The target is a DUF7716 domain-containing protein from Paenibacillus, possibly just one domain of it: MNPHQQHIVDLHEKGELQHAQFDHFVELLPVMNKIENQWLYLNVKKWEQNPLATPIYYFNEDWLNELEYQGGTITNAREDIFPDWVDDHAIQTWLELATFEDIIDILSNTGQTPTPEMMVIAINYYYEYDAFLEYDDVVARMDNH

The starting design is a 72-residue minibinder: DLRRVFQHFLRRLRRFLKFSPERLRHFVRRAAEFGMPPEERRFELSEFFADFFRRLAKILRRFRVRLREALQ

The target site is largely helical and rich in acids, including Asp62, Glu66, Glu68, Glu96 and Asp102, with nonpolar surface at Trp39, Tyr69, Ile106 and Phe132. The binder meets it with two arginine-rich helices, chiefly the first. All structures and outcomes here are computed predictions, not measurements. Each round mutates the incumbent, the best binder so far.

Problem: After Arg66 to His, does the binder bind more or less avidly?

Solution: Far more avidly, the prediction says, making this the incumbent. On helix 2, His66 trades a salt bridge with target Glu66 for a hydrogen bond and still rests against target Tyr69, which binder Val5 now touches too. A compact ring may fit this corner better.

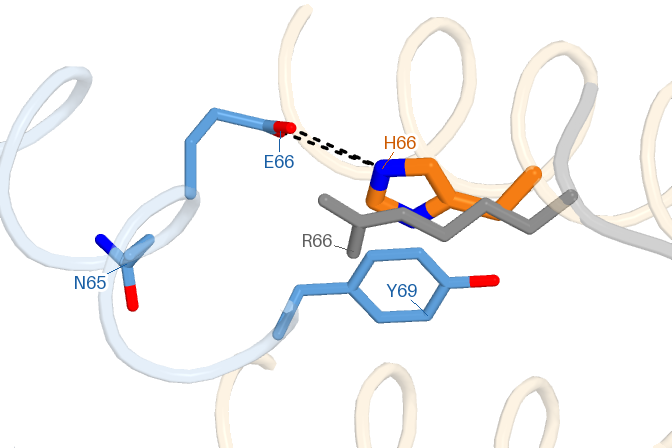
Arg66 to His, with the old side chain gray, the new one orange, and target Asn65, Glu66 and Tyr69 blue. These views use one predicted model apiece and draw its polar contacts as dashes; the text counts only contacts that most of the models share.

Problem: With Arg11 to Lys, His26 to Arg and Lys58 to Arg, is binding tighter or looser?

Solution: Looser, as modelled, so the incumbent stays. On helix 1, Lys11 loses the salt bridge to target Glu68. Arg26 bridges to target Glu96 and Asp102 but leaves the rings of Tyr126 and Phe132. Position 58 keeps its bridge to target Asp62. New charge pairs may not repay lost packing.

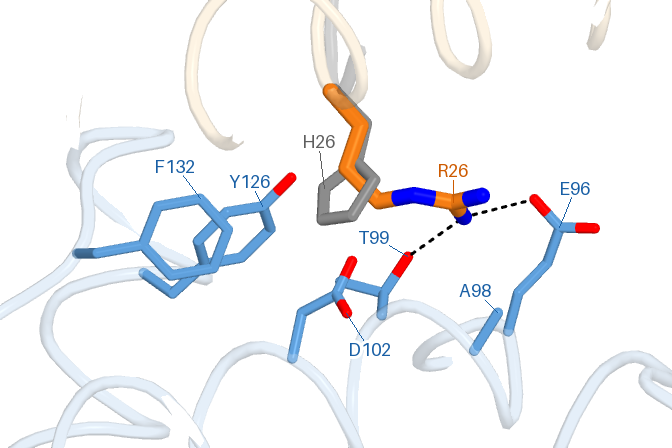
His26 to Arg, with target Glu96, Asp102, Tyr126 and Phe132.

Problem: Do Arg4 to His, Glu33 to Ala and Phe34 to Tyr cost affinity?

Solution: No, predicted affinity rises, and all three helix 1 mutations are kept. Unlike the arginine, His4 settles against target Tyr69 and hydrogen-bonds to its backbone. Ala33 removes an acid near target Glu134, plausibly easing repulsion, while Tyr34 preserves contact with target Ile106. The credit cannot be divided.

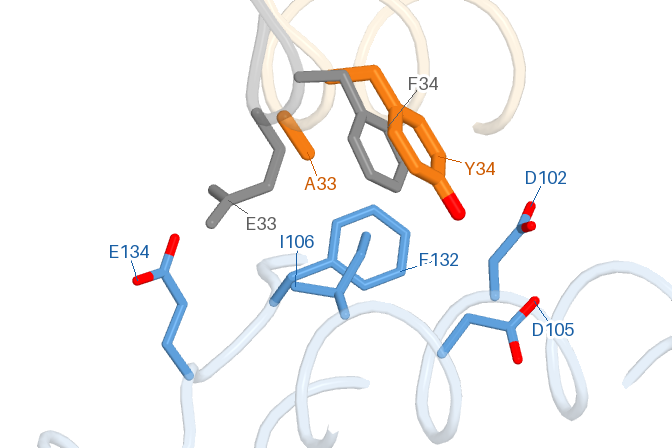
Glu33 to Ala and Phe34 to Tyr, with target Ile106, Phe132 and Glu134.

Problem: After Ile59 to Arg, is binding more or less avid?

Solution: Far less avid in the model, and the mutation is dropped. This helix 2 position had no steady partner and now bridges to target Glu61, while binder Lys18 loses its bridge to target Asp80. That exchange hardly explains so large a fall; perhaps isoleucine supports the binder's fold.

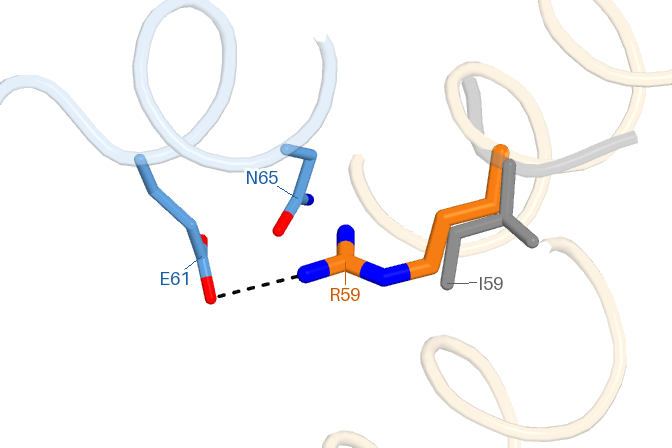
Ile59 to Arg, with target Glu61 and Asn65.

Problem: Do Arg54 to Glu, Leu60 to Phe and His66 to Arg tighten or loosen binding?

Solution: They are predicted to loosen it, and are discarded. Positions 54 and 60 make no lasting target contact before or after. Arg66 restores the bridge to target Glu66, undoing the first round's mutation, which makes it a likely contributor.

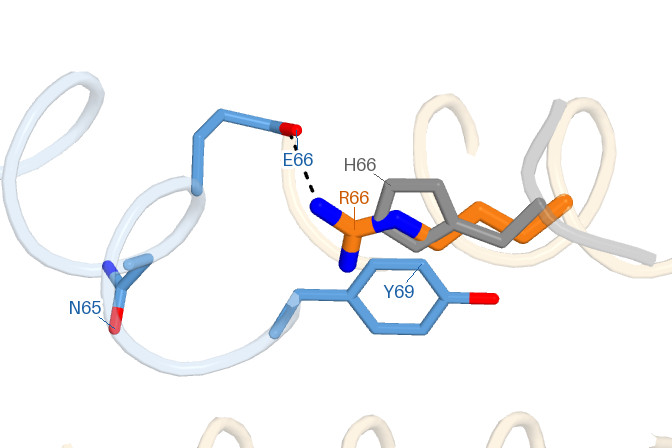
His66 to Arg, with target Asn65, Glu66 and Tyr69.

Problem: Does the binder lose affinity with Arg12 to Leu, Lys18 to Asp and His26 to Phe?

Solution: Yes, computed affinity falls sharply, and the incumbent stands. Leu12 gives up the bridge to target Asp62, Asp18 loses target Arg78 and Asp80, and Phe26 cannot keep histidine's hydrogen bond to target Asp102. Withdrawing these partners together probably suits the acidic surface poorly.

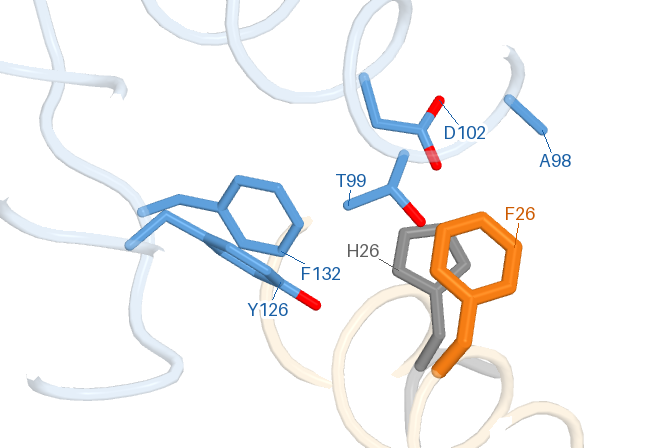
His26 to Phe, with target Ala98, Thr99 and Asp102.

Problem: After Phe19 to His, Glu22 to Pro and Phe43 to Arg, does the binder hold more or less avidly?

Solution: More avidly, by prediction, giving a new incumbent. His19, on helix 1, leaves target Thr93 but stays against Trp39 and adds a hydrogen bond to it. Glu22 only grazed that tryptophan, and neither Pro22 nor Arg43 steadily touches the target. The polar ring may help, though it is not tested alone.

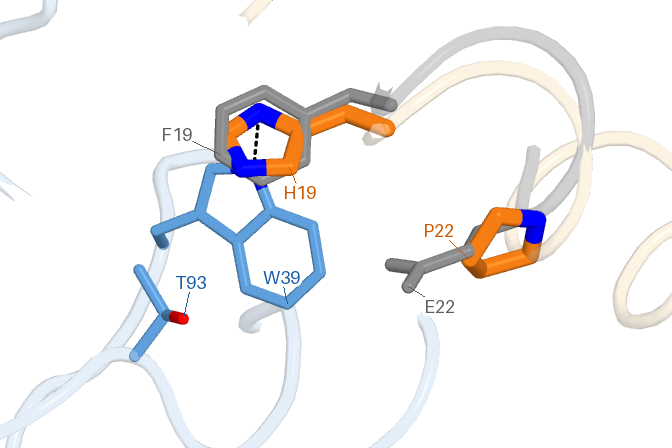
Phe19 to His and Glu22 to Pro, with target Trp39 and Thr93.

Problem: Would you expect Arg23 to Lys, Tyr34 to Phe and His66 to Tyr to give tighter or looser binding?

Solution: The model gives looser binding, so none is kept. Lys23 still bridges to target Glu96, Phe34 still meets target Ile106, and Tyr66 retains target Glu66 and Tyr69. Binder His26 slips off target Ala98, but such similar contacts leave the decline largely unexplained.

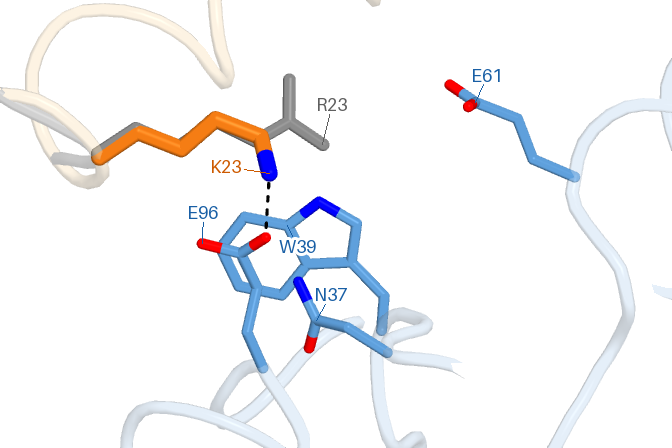
Arg23 to Lys, with target Trp39 and Glu96.

Problem: Is affinity lost with Arg15 to Lys, His19 to Tyr and Arg23 to Val?

Solution: Yes, the predicted loss is large, and the incumbent remains. Lys15 keeps the hydrogen bond to target Asn65 but loses the Glu68 bridge and Ile81 packing. Val23 forfeits the bridge to target Glu96. Tyr19 hydrogen-bonds to target Asp80 and Thr93 instead of Trp39, apparently without compensating.

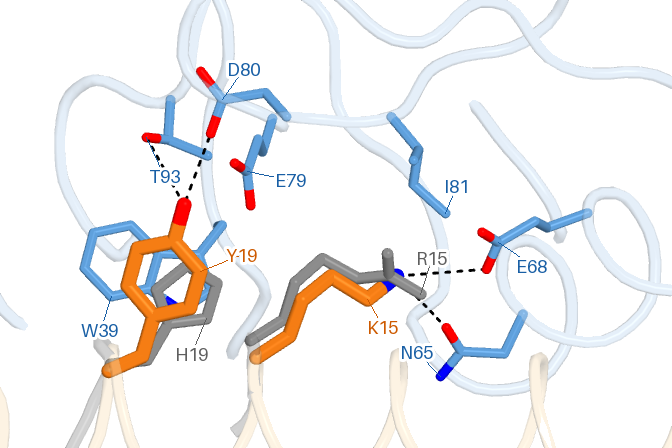
Arg15 to Lys and His19 to Tyr, with target Trp39, Asn65, Glu68, Asp80, Ile81 and Thr93.

Problem: After Arg12 to Val, Lys18 to Arg and His26 to Tyr, is binding more or less avid?

Solution: Apparently neither; modelled binding is about level, and the incumbent stays. Val12 loses the bridge to target Asp62, while Arg18 keeps the one to target Asp80. Tyr26 preserves the hydrogen bond to target Asp102 and reaches Phe132. Gains and losses may cancel.

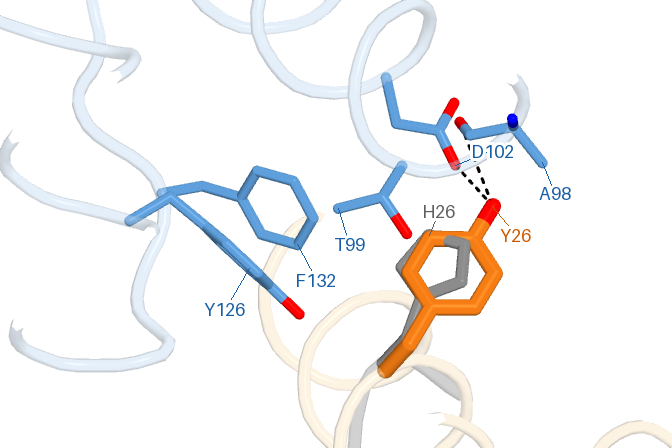
His26 to Tyr, with target Ala98, Thr99, Asp102 and Phe132.

Problem: With Arg11 to Lys, Arg14 to Met and Arg23 to His, does the binder grip more tightly or more loosely?

Solution: More loosely, as computed, and the variant is set aside. The three positions lose salt bridges to target Glu68, Glu79 and Glu96 respectively, although His23 hydrogen-bonds to the last. Reduced charge complementarity is a plausible cause.

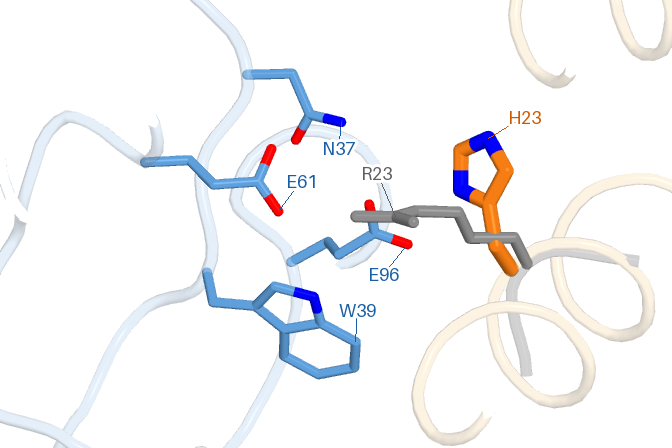
Arg23 to His, with target Trp39 and Glu96.

Problem: Does Arg11 to Lys alone cost affinity?

Solution: No, predicted affinity is roughly preserved, and the incumbent keeps its arginine. Lysine only brushes target Glu68, so this bridge seems dispensable. The earlier losses involving Lys11 probably owe more to the accompanying mutations.

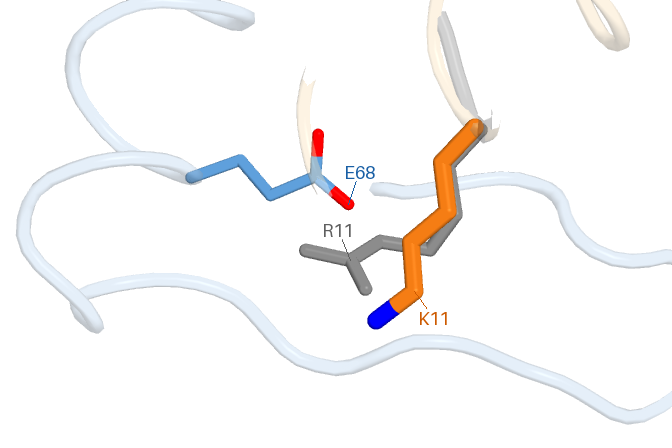
Arg11 to Lys, with target Glu68.

Problem: After Arg11 to His, Tyr34 to Ile and His66 to Trp, does the binder bind more or less avidly?

Solution: Less avidly, the model suggests, so nothing carries forward. His11 loses the seemingly dispensable bridge, and Ile34 stays on target Ile106. Trp66 keeps target Glu66 and Tyr69, but binder His8 loses its hydrogen bond to target Glu68. The bulkier ring may disturb this corner.

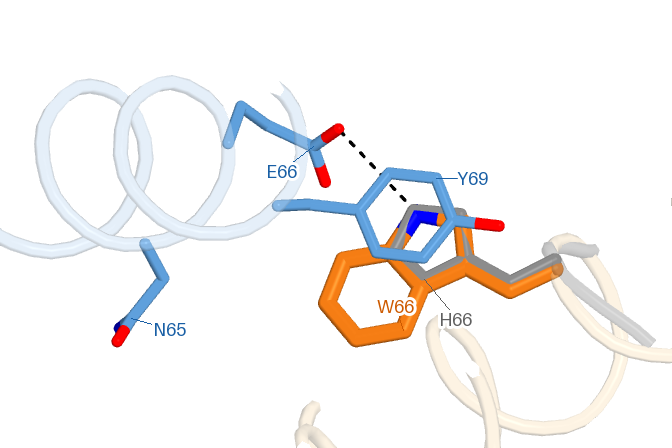
His66 to Trp, with target Asn65, Glu66 and Tyr69.

Problem: Do Arg12 to Glu, Lys18 to Leu and Arg29 to Asn tighten or loosen binding?

Solution: Neither; expected binding is about the same, and the incumbent holds. Positions 12 and 18 lose bridges to target Asp62 and Asp80. However, binder Arg62 picks up the former, and Leu18 removes a positive charge near target Arg78, possibly offsetting the cost. Asn29 retains the hydrogen bond to target Asp130's backbone.

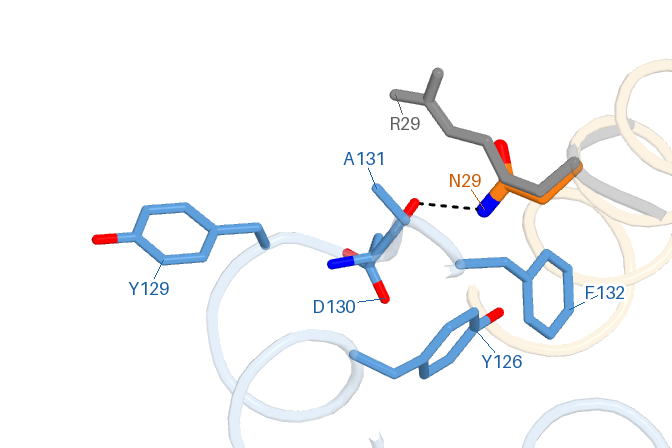
Arg29 to Asn, with target Asp130 and Phe132.

Problem: Does the Arg29 to Met variant lose affinity?

Solution: No, computed affinity is about unchanged, and the incumbent stays. Met29, on helix 1, gives up the backbone hydrogen bond but lies along target Asp130, Ala131 and Phe132. Packing appears sufficient here.

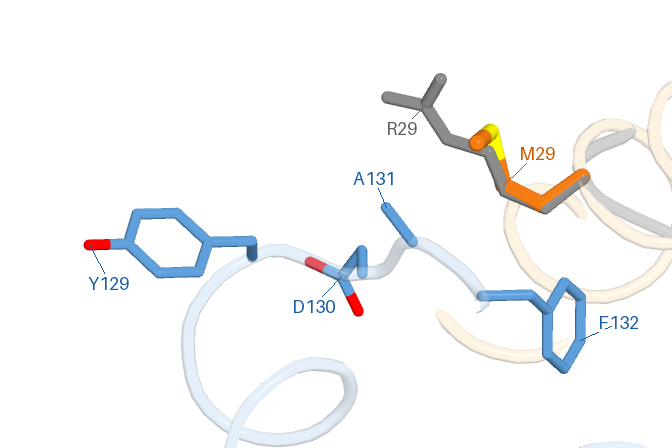
Arg29 to Met, with target Asp130, Ala131 and Phe132.

Problem: After Arg15 to Asn, Arg23 to Lys and Tyr34 to Leu, is binding more or less avid?

Solution: Much less avid, by prediction, and the variant is rejected. Lys23 and Leu34 preserve their contacts, but the short Asn15 loses hold of target Asn65, Glu68 and Ile81. Both rounds replacing Arg15 fare very poorly, which implicates it without isolating it.

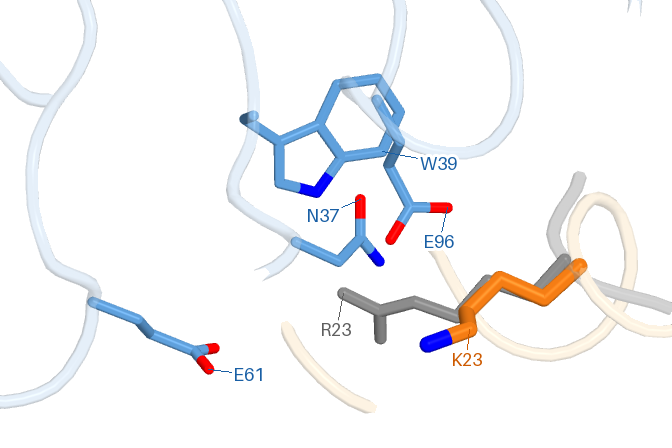
Arg23 to Lys, with target Trp39 and Glu96.

The best design comes from round seven and is predicted to bind far better than the start. It carries Arg4 to His, Phe19 to His, Glu22 to Pro, Glu33 to Ala, Phe34 to Tyr, Phe43 to Arg and Arg66 to His.

Its sequence is: DLRHVFQHFLRRLRRFLKHSPPRLRHFVRRAAAYGMPPEERRRELSEFFADFFRRLAKILRRFRVHLREALQ

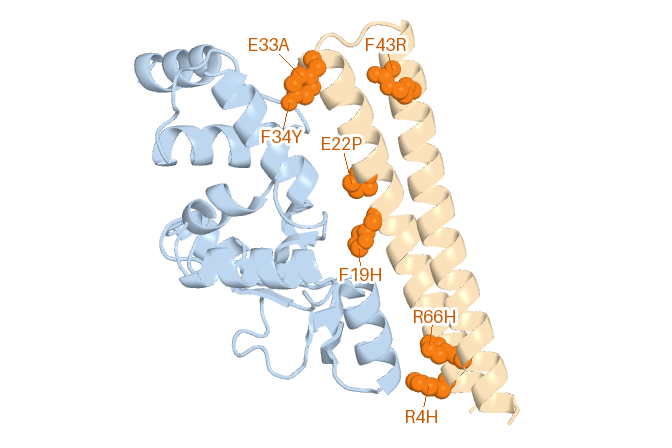
The final complex, with the target pale blue, the binder pale orange and the mutated side chains as orange spheres.

What does this target want? The predictions favor a positively charged first helix, especially with Arg15 reaching target Asn65, Glu68 and Ile81, and Arg23 pairing with target Glu96. They favor compact polar rings beside the target's aromatics: His4 and His66 at target Tyr69, and His19 at target Trp39. Of these, only His66 shows its benefit alone. Binder position 26 seems to suit a ring that hydrogen-bonds to target Asp102, while a small neutral residue at 33 and tyrosine at 34 cover target Ile106.

Binder positions 11 and 29 tolerate some change. The predictions discourage arginine at 59 or 66 and, less certainly, larger rings at 66, an acid at 18 or 33, and stripping several basic residues that pair with target Glu68, Glu79 and Glu96. Even on this acidic surface, an added salt bridge does not guarantee better predicted binding.